# Shaping a nanobody against YfcL

The target is the uncharacterized *Escherichia coli* protein YfcL: MIAEFESRILALIDGMVDHASDDELFASGYLRGHLTLAIAELESGDDHSAQAVHTTVSQSLEKAIGAGELSPRDQALVTDMWENLFQQASQQ

The starting nanobody, numbered sequentially along its chain, is: EVQLVESGGGLVQPGGSLTLSCAASGFTISKHFMAWYRQAPGKKRELVAGIFRGGGPIYMDSVKGRFTISRDNAKNSVYLQMNSLRAEDTAVYYCATRLTSADDGFTSDGSGILWGQGTLVTVSS

Computed backbone of the complex, before any changes:
């Protein structure tokens, strides 16, 4: 369930990379990193829902943003990309 | 001047190993997500590995278990240890980051990704 959901999101990222701008390429790689860490964290716990994935990834991004890891432009790009990917993966 | 300089590329046989280095100047890497990308002939540039400011690494499936990314903030450098190299790993390898307005001594004016010049890795018999 959680691995299948992760695979759907990763496939969507892979599909966009072929046509991505340099900014989008970097943002997608950054987001992939947060997703991978979040999935690893969730696999060790009891909650494997799509909502848990959304919450964990979003919290991971918020923490990194609060620590100043991304410019405001990159924050918007990554956040918008994440929400779009989550919505698309959830529709299946 | 703000730059990233890669080194350590070369010719190696399949199954061999190389260590790539990325030295940053003009800014400090301590608050940055740092990444290695590669571009094989005729292919678009792709992510290989990344490392968060806290040291958490990520890897593409194609290199997981064979490559190790690390950072040394004191030396202002990032490394990619590549083991069990395959012909498919042949590419120009680039170090990359995104500079932010939070960087000490850097004024962001909407700059894009900072890329190094690249270092060529050739895996061939």
């Amino acid at each position: 369930m959680i691995a299948e959901f992760e695979s759907r999101i990763l496939a969507l990222i892979d599909g966009m990379v072929d046509h991505a701008s340099d900014d989008e390429l970097f943002a997608s790689g950054y987001l992939r990193g947060h997703l991978t860490l979040a999935i690893a964290e969730l696999e060790s716990g009891d909650d494997h829902s799509a909502q848990a994935v959304h919450t964990t990834v979003s919290q991971s991004l918020e923490k990194a943003i609060g620590a100043g890891e991304l410019s405001p432009r990159d924050q918007a790009l990554v956040t918008d990309m994440w929400e779009n990917l989550f919505q698309q993966a959830s529709q299946q | 001047e703000v730059q990233l300089v890669e080194s350590g590329g070369g010719l190696v046989q399949p199954g061999g190993s190389l260590t790539l280095s990325c030295a940053a100047s003009g800014f400090t890497i301590s608050k940055h997500f740092m990444a290695w990308y590669r571009q094989a002939p005729g292919k678009k540039r792709e992510l290989v590995a990344g490392i968060f400011r806290g040291g958490g690494p990520i890897y593409m499936d194609s290199v997981k278990g064979r490559f190790t990314i690390s950072r040394d903030n004191a030396k202002n450098s990032v490394y990619l240890q590549m083991n069990s190299l395959r012909a498919e790993d042949t590419a120009v390898y680039y170090c990359a980051t995104r500079l932010t307005s939070a960087d000490d001594g850097f004024t962001s004016d909407g700059s894009g990704i900072l890329w190094g010049q690249g270092t060529l890795v050739t895996v061939s018999s």

All structures and binding effects described here come from computer prediction, not from experiment.

## CDR2 and CDR3

The binder's Arg53 rests against the target's Ala67 and Glu69 and hydrogen-bonds to both. Would R53K help or hurt the interaction? Neither, the prediction says, so the starting sequence remains the working design. Lysine loses the packing but keeps both hydrogen bonds, which suggests that this packing contributes little.

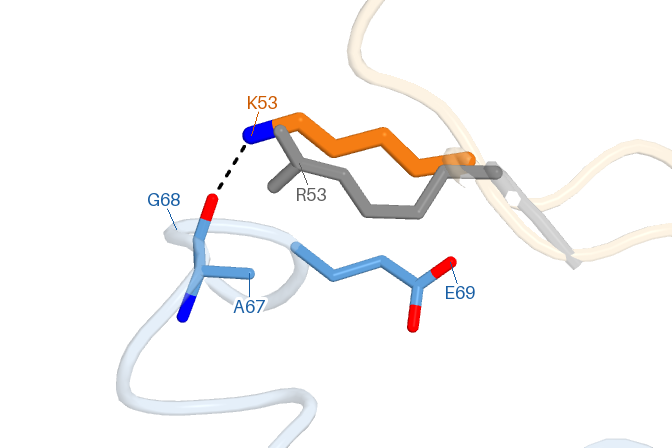
R53K, with the old side chain in gray, the new one in orange, and target residues Ala67, Gly68 and Glu69 in blue. The close-ups each come from a single predicted structure, whose polar contacts are dashed; a bond that most other predictions lack is treated as absent in the text.

R53G/I113P removes that arginine side chain and also replaces the binder's Ile113, which lies against the target's Asp22 and Phe26. True or false: this mutant outperforms the working design. True, it is predicted to bind better, and both mutations are carried forward. Gly53 only grazes the target's Glu69, while Pro113 keeps isoleucine's partners and adds the target's Asp23. Proline may also stiffen CDR3, but this pair alone cannot tell us which mutation matters.

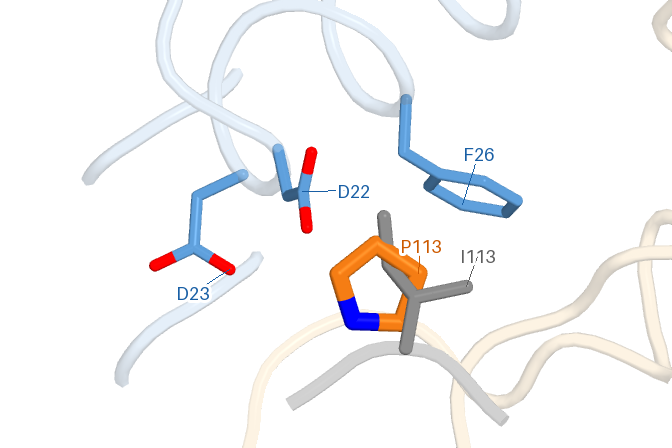
I113P beside the target's Asp22, Asp23 and Phe26.

The binder's Thr100 touches the target's Glu69 and Leu70, and its Pro113 touches Asp22, Asp23 and Phe26. Does T100S/P113I improve binding, or is it a liability? It is predicted to be neutral and is not kept. Ser100 meets the target's Ser71 instead, and Ile113 trades the target's Asp23 for Leu25. A tie can conceal two opposing effects.

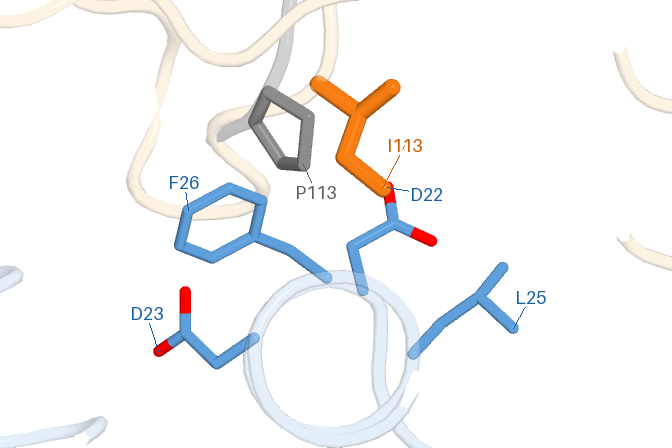
P113I beside the target's Asp22, Asp23, Leu25 and Phe26.

The binder's Arg98 forms salt bridges with the target's Asp23 and Asp74 and leans on Phe26, sharing part of this patch with the binder's Pro113. Does R98N/P113Y compromise recognition? Yes, predicted binding falls sharply, and the mutant is dropped. It cannot be placed reliably on YfcL, so its contacts are unknown. Neutral asparagine cannot form the salt bridges, a plausible cause, though the bulky tyrosine may contribute.

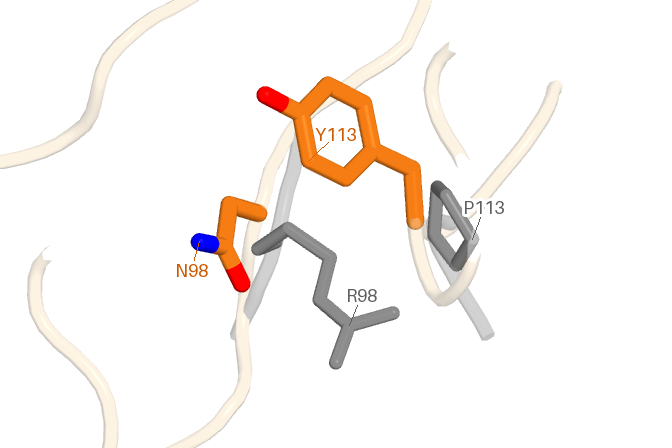
R98N/P113Y, with the old binder laid onto the new pose and no target residue near enough to draw.

The binder's Ile58 covers Gly33, Thr36 and Leu37 on a target helix. Would I58D/P113I, which also removes the proline beside the target's Asp23, help or hurt? It is expected to hurt, and the working design stands. No dependable binding arrangement emerges. Placing a carboxylate against a largely nonpolar patch is probably costly, although the two mutations are not separated here.

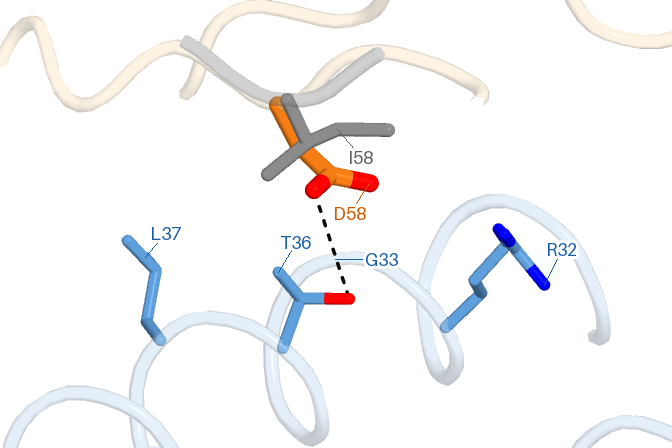
I58D with the target's Arg32, Gly33, Thr36 and Leu37.

## Position 53 in CDR2

The binder's Gly53 scarcely reaches the target's Glu69. True or false: restoring arginine with G53R beats the working design. False, the two are predicted to tie, and glycine stays. Arginine regains its packing and hydrogen bonds with the target's Ala67 and Glu69, to no evident benefit. Since this mutant differs from the start only by I113P, the proline appears to account for the earlier gain.

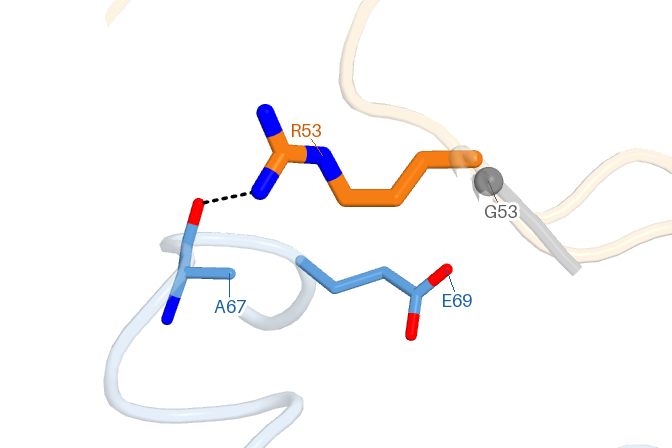
G53R beside the target's Ala67 and Glu69.

Does G53F, which puts an aromatic ring at that same lightly engaged position, improve binding, or is it a liability? In the prediction it is a liability, so glycine stays again. Phe53 hardly touches the target's Glu69, and elsewhere the binder's Met60 loses the target's Arg32. The ring may add bulk without finding a nonpolar partner.

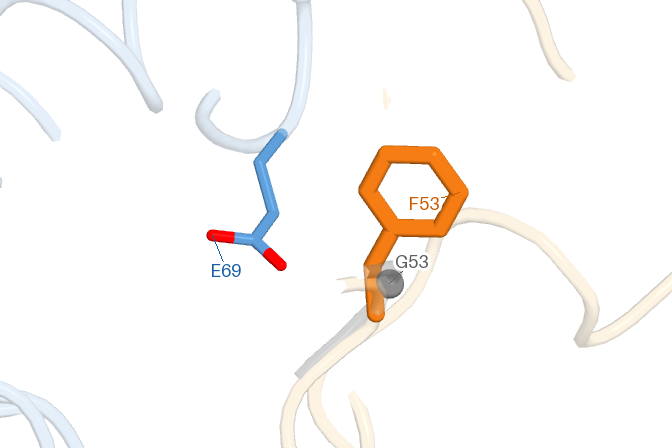
G53F near the target's Glu69.

## Facing the helix from Phe26 to Leu37

The binder's Phe33, in CDR1, nestles against the target's Phe26, Gly29 and Tyr30. Does F33Q compromise recognition? Yes, modelled binding is far worse, and the mutation is discarded. The nanobody no longer settles into a trustworthy position. A flexible, polar glutamine is probably a poor substitute for a flat ring beside two aromatic side chains.

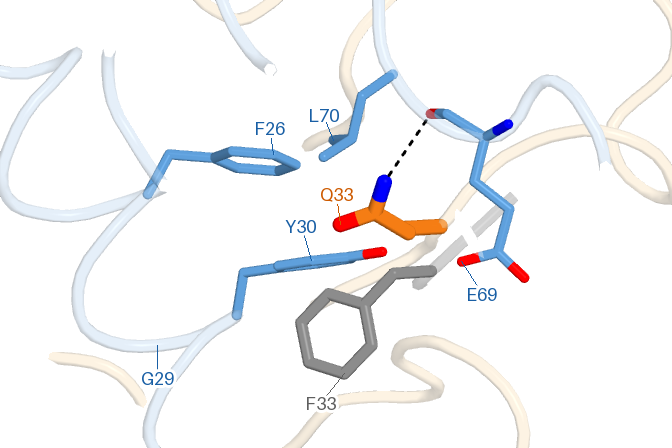
F33Q with the target's Phe26, Gly29, Tyr30, Glu69 and Leu70.

I58S/P113N puts polar side chains at two binder sites, one touching the target's Gly33, Thr36 and Leu37, the other its Asp22, Asp23 and Phe26. Would that help or hurt? Neither, really: predicted binding is about the same, and the pair is not adopted. Ser58 retains only the target's Gly33, while Asn113 hydrogen-bonds to the target's Asp22. That bond, and a new salt bridge from the binder's Lys44 to the target's Asp18, may offset the lost packing.

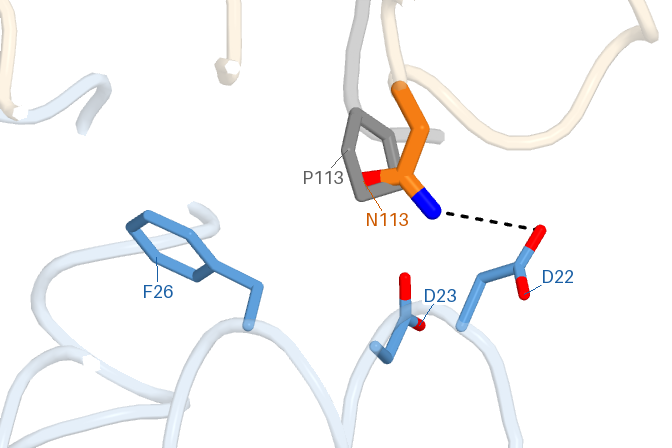
P113N beside the target's Asp22, Asp23 and Phe26.

## Along CDR3

Return to the binder's Thr100, against the target's Glu69 and Leu70. True or false: T100S alone outperforms the working design. False, it is predicted to bind less well, and threonine stays. Ser100 hydrogen-bonds to the target's Ser71 and Asp74, but the nanobody shifts and its Tyr37 loses the target's Leu25. Threonine's methyl group may help seat the loop. Any such role depends on context, since the same serine gives a tie when paired with P113I.

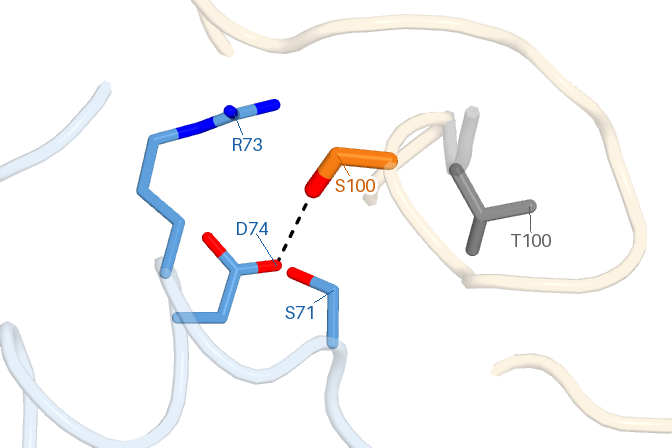
T100S with the target's Ser71, Arg73 and Asp74, the old binder laid onto the new pose.

R98Q removes the binder's positive charge between the target's Asp23 and Asp74. Does it improve binding, or is it a liability? It is a severe liability for computed binding, and arginine is retained. No reliable complex emerges to inspect. With only one residue changed, the missing salt bridges are the likeliest explanation.

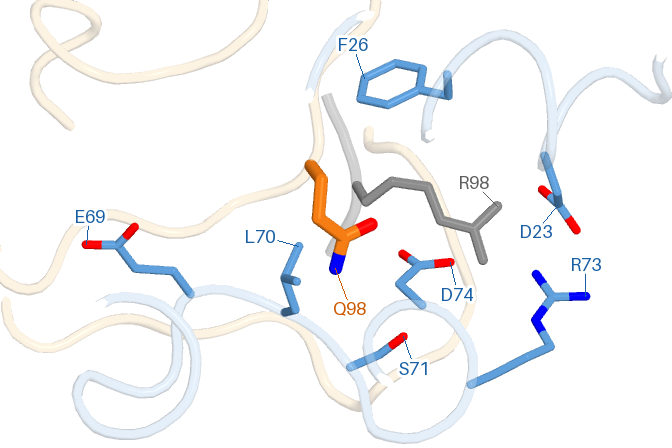
R98Q with target residues including Asp23, Phe26, Arg73 and Asp74.

The binder's Ser101 has no steady contact with the target. Does S101E compromise recognition? No, predicted recognition improves slightly, and the mutation joins the working design. Glu101 reaches the target's Pro72, perhaps simply because it is longer. No new salt bridge appears, so charge pairing is not an evident cause.

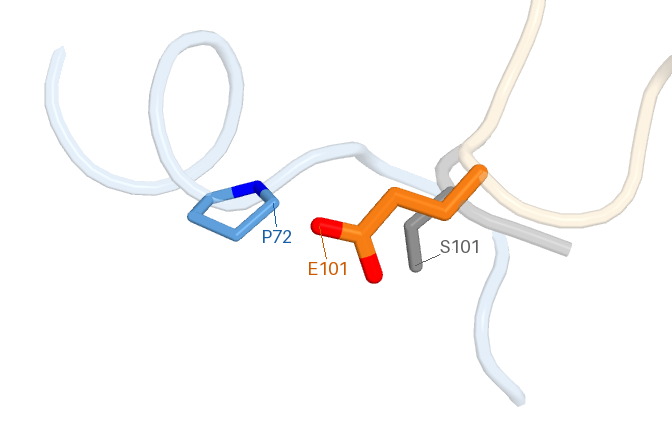
S101E beside the target's Pro72.

## Across the three loops

Consider again the binder's Phe33, on the target's Phe26, Gly29 and Tyr30. Would F33Y help or hurt? It is predicted to help, and it is carried forward. Tyr33 keeps both aromatic partners and touches the target's Glu69 in place of Gly29, while the backbone of the binder's Gly53 gains a hydrogen bond to that glutamate. Tyrosine probably suits the site by preserving the ring while adding a polar tip.

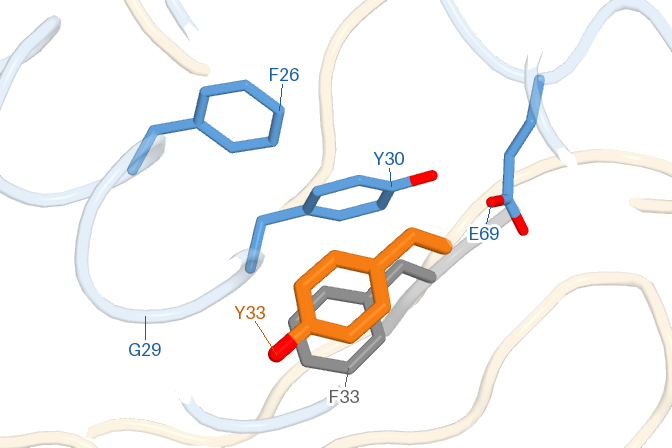
F33Y among the target's Phe26, Gly29, Tyr30 and Glu69.

The binder's Arg98 still bridges the target's Asp23 and Asp74, and its Glu101 now only brushes Leu70, Ser71 and Pro72. True or false: R98K/E101T outperforms the working design. False, modelled binding is weaker, and neither mutation is kept. Yet Lys98 makes both salt bridges, and Thr101 brushes the same residues, so these contacts do not explain the decline. Arginine's shape may matter, as may the contacts lost by the binder's Thr100 and Phe106.

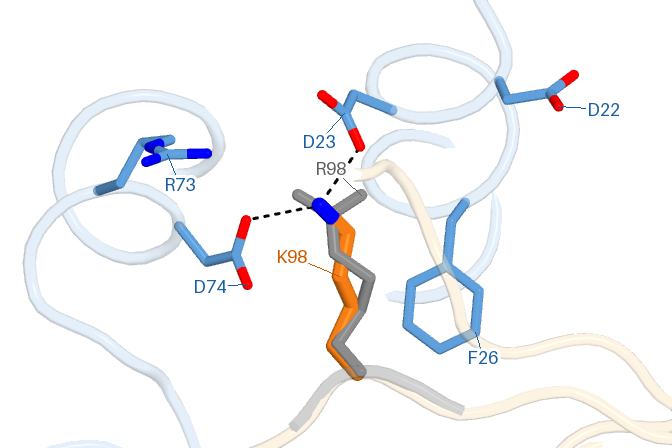
R98K with the target's Asp22, Asp23, Phe26, Arg73 and Asp74.

The binder's His32 only skims the target's Glu69, and the binder's Gly56 hardly reaches the target's Leu37. Does H32N/G56A compromise recognition? No, recognition is predicted to improve, and both mutations are adopted. Asn32 remains marginal, while Ala56 now rests on the target's Leu37. A methyl group meeting a leucine is a plausible gain, but neither mutation is tested alone.

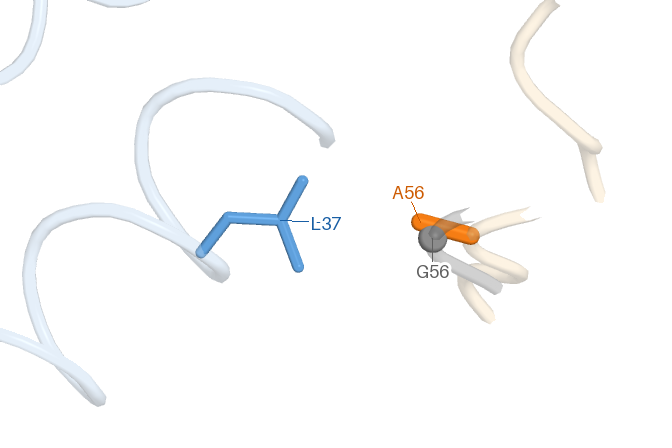
G56A beside the target's Leu37.

## The interface as a whole

The best design carries H32N/F33Y/R53G/G56A/S101E/I113P and is predicted to bind far better than the start: EVQLVESGGGLVQPGGSLTLSCAASGFTISKNYMAWYRQAPGKKRELVAGIFGGGAPIYMDSVKGRFTISRDNAKNSVYLQMNSLRAEDTAVYYCATRLTEADDGFTSDGSGPLWGQGTLVTVSS

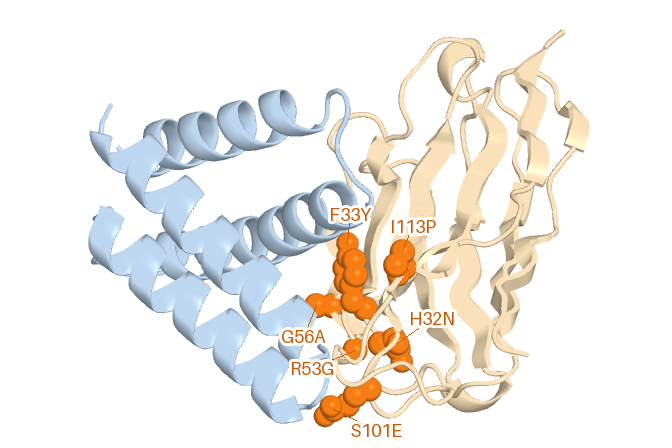
The final complex, with YfcL in pale blue, the nanobody in pale orange and the side chains that differ from the start as orange spheres.

What, then, does YfcL want from a binder? Above all, the predictions favor an aromatic ring at binder position 33, preferably tyrosine, against the target's Phe26 and Tyr30, and arginine at binder position 98, pairing with the target's Asp23 and Asp74.

Around these anchors, they favor the binder's Thr100 against the target's Leu70 and Pro113 against the target's Asp22, though the value of each depends on the surrounding sequence. Glutamate at binder position 101 adds a little. Nonpolar residues at binder positions 56 and 58 appear to suit the target's Gly33 and Leu37, with the caveats that Ala56 is tested only alongside Asn32 and that Ser58 is tolerated alongside Asn113. Binder position 53 accepts glycine, arginine or lysine.

The predictions argue most strongly against glutamine at binder position 33 or 98. They also disfavor phenylalanine at 53, serine at 100 when 113 is proline and, less certainly, aspartate at 58 and asparagine or lysine at 98.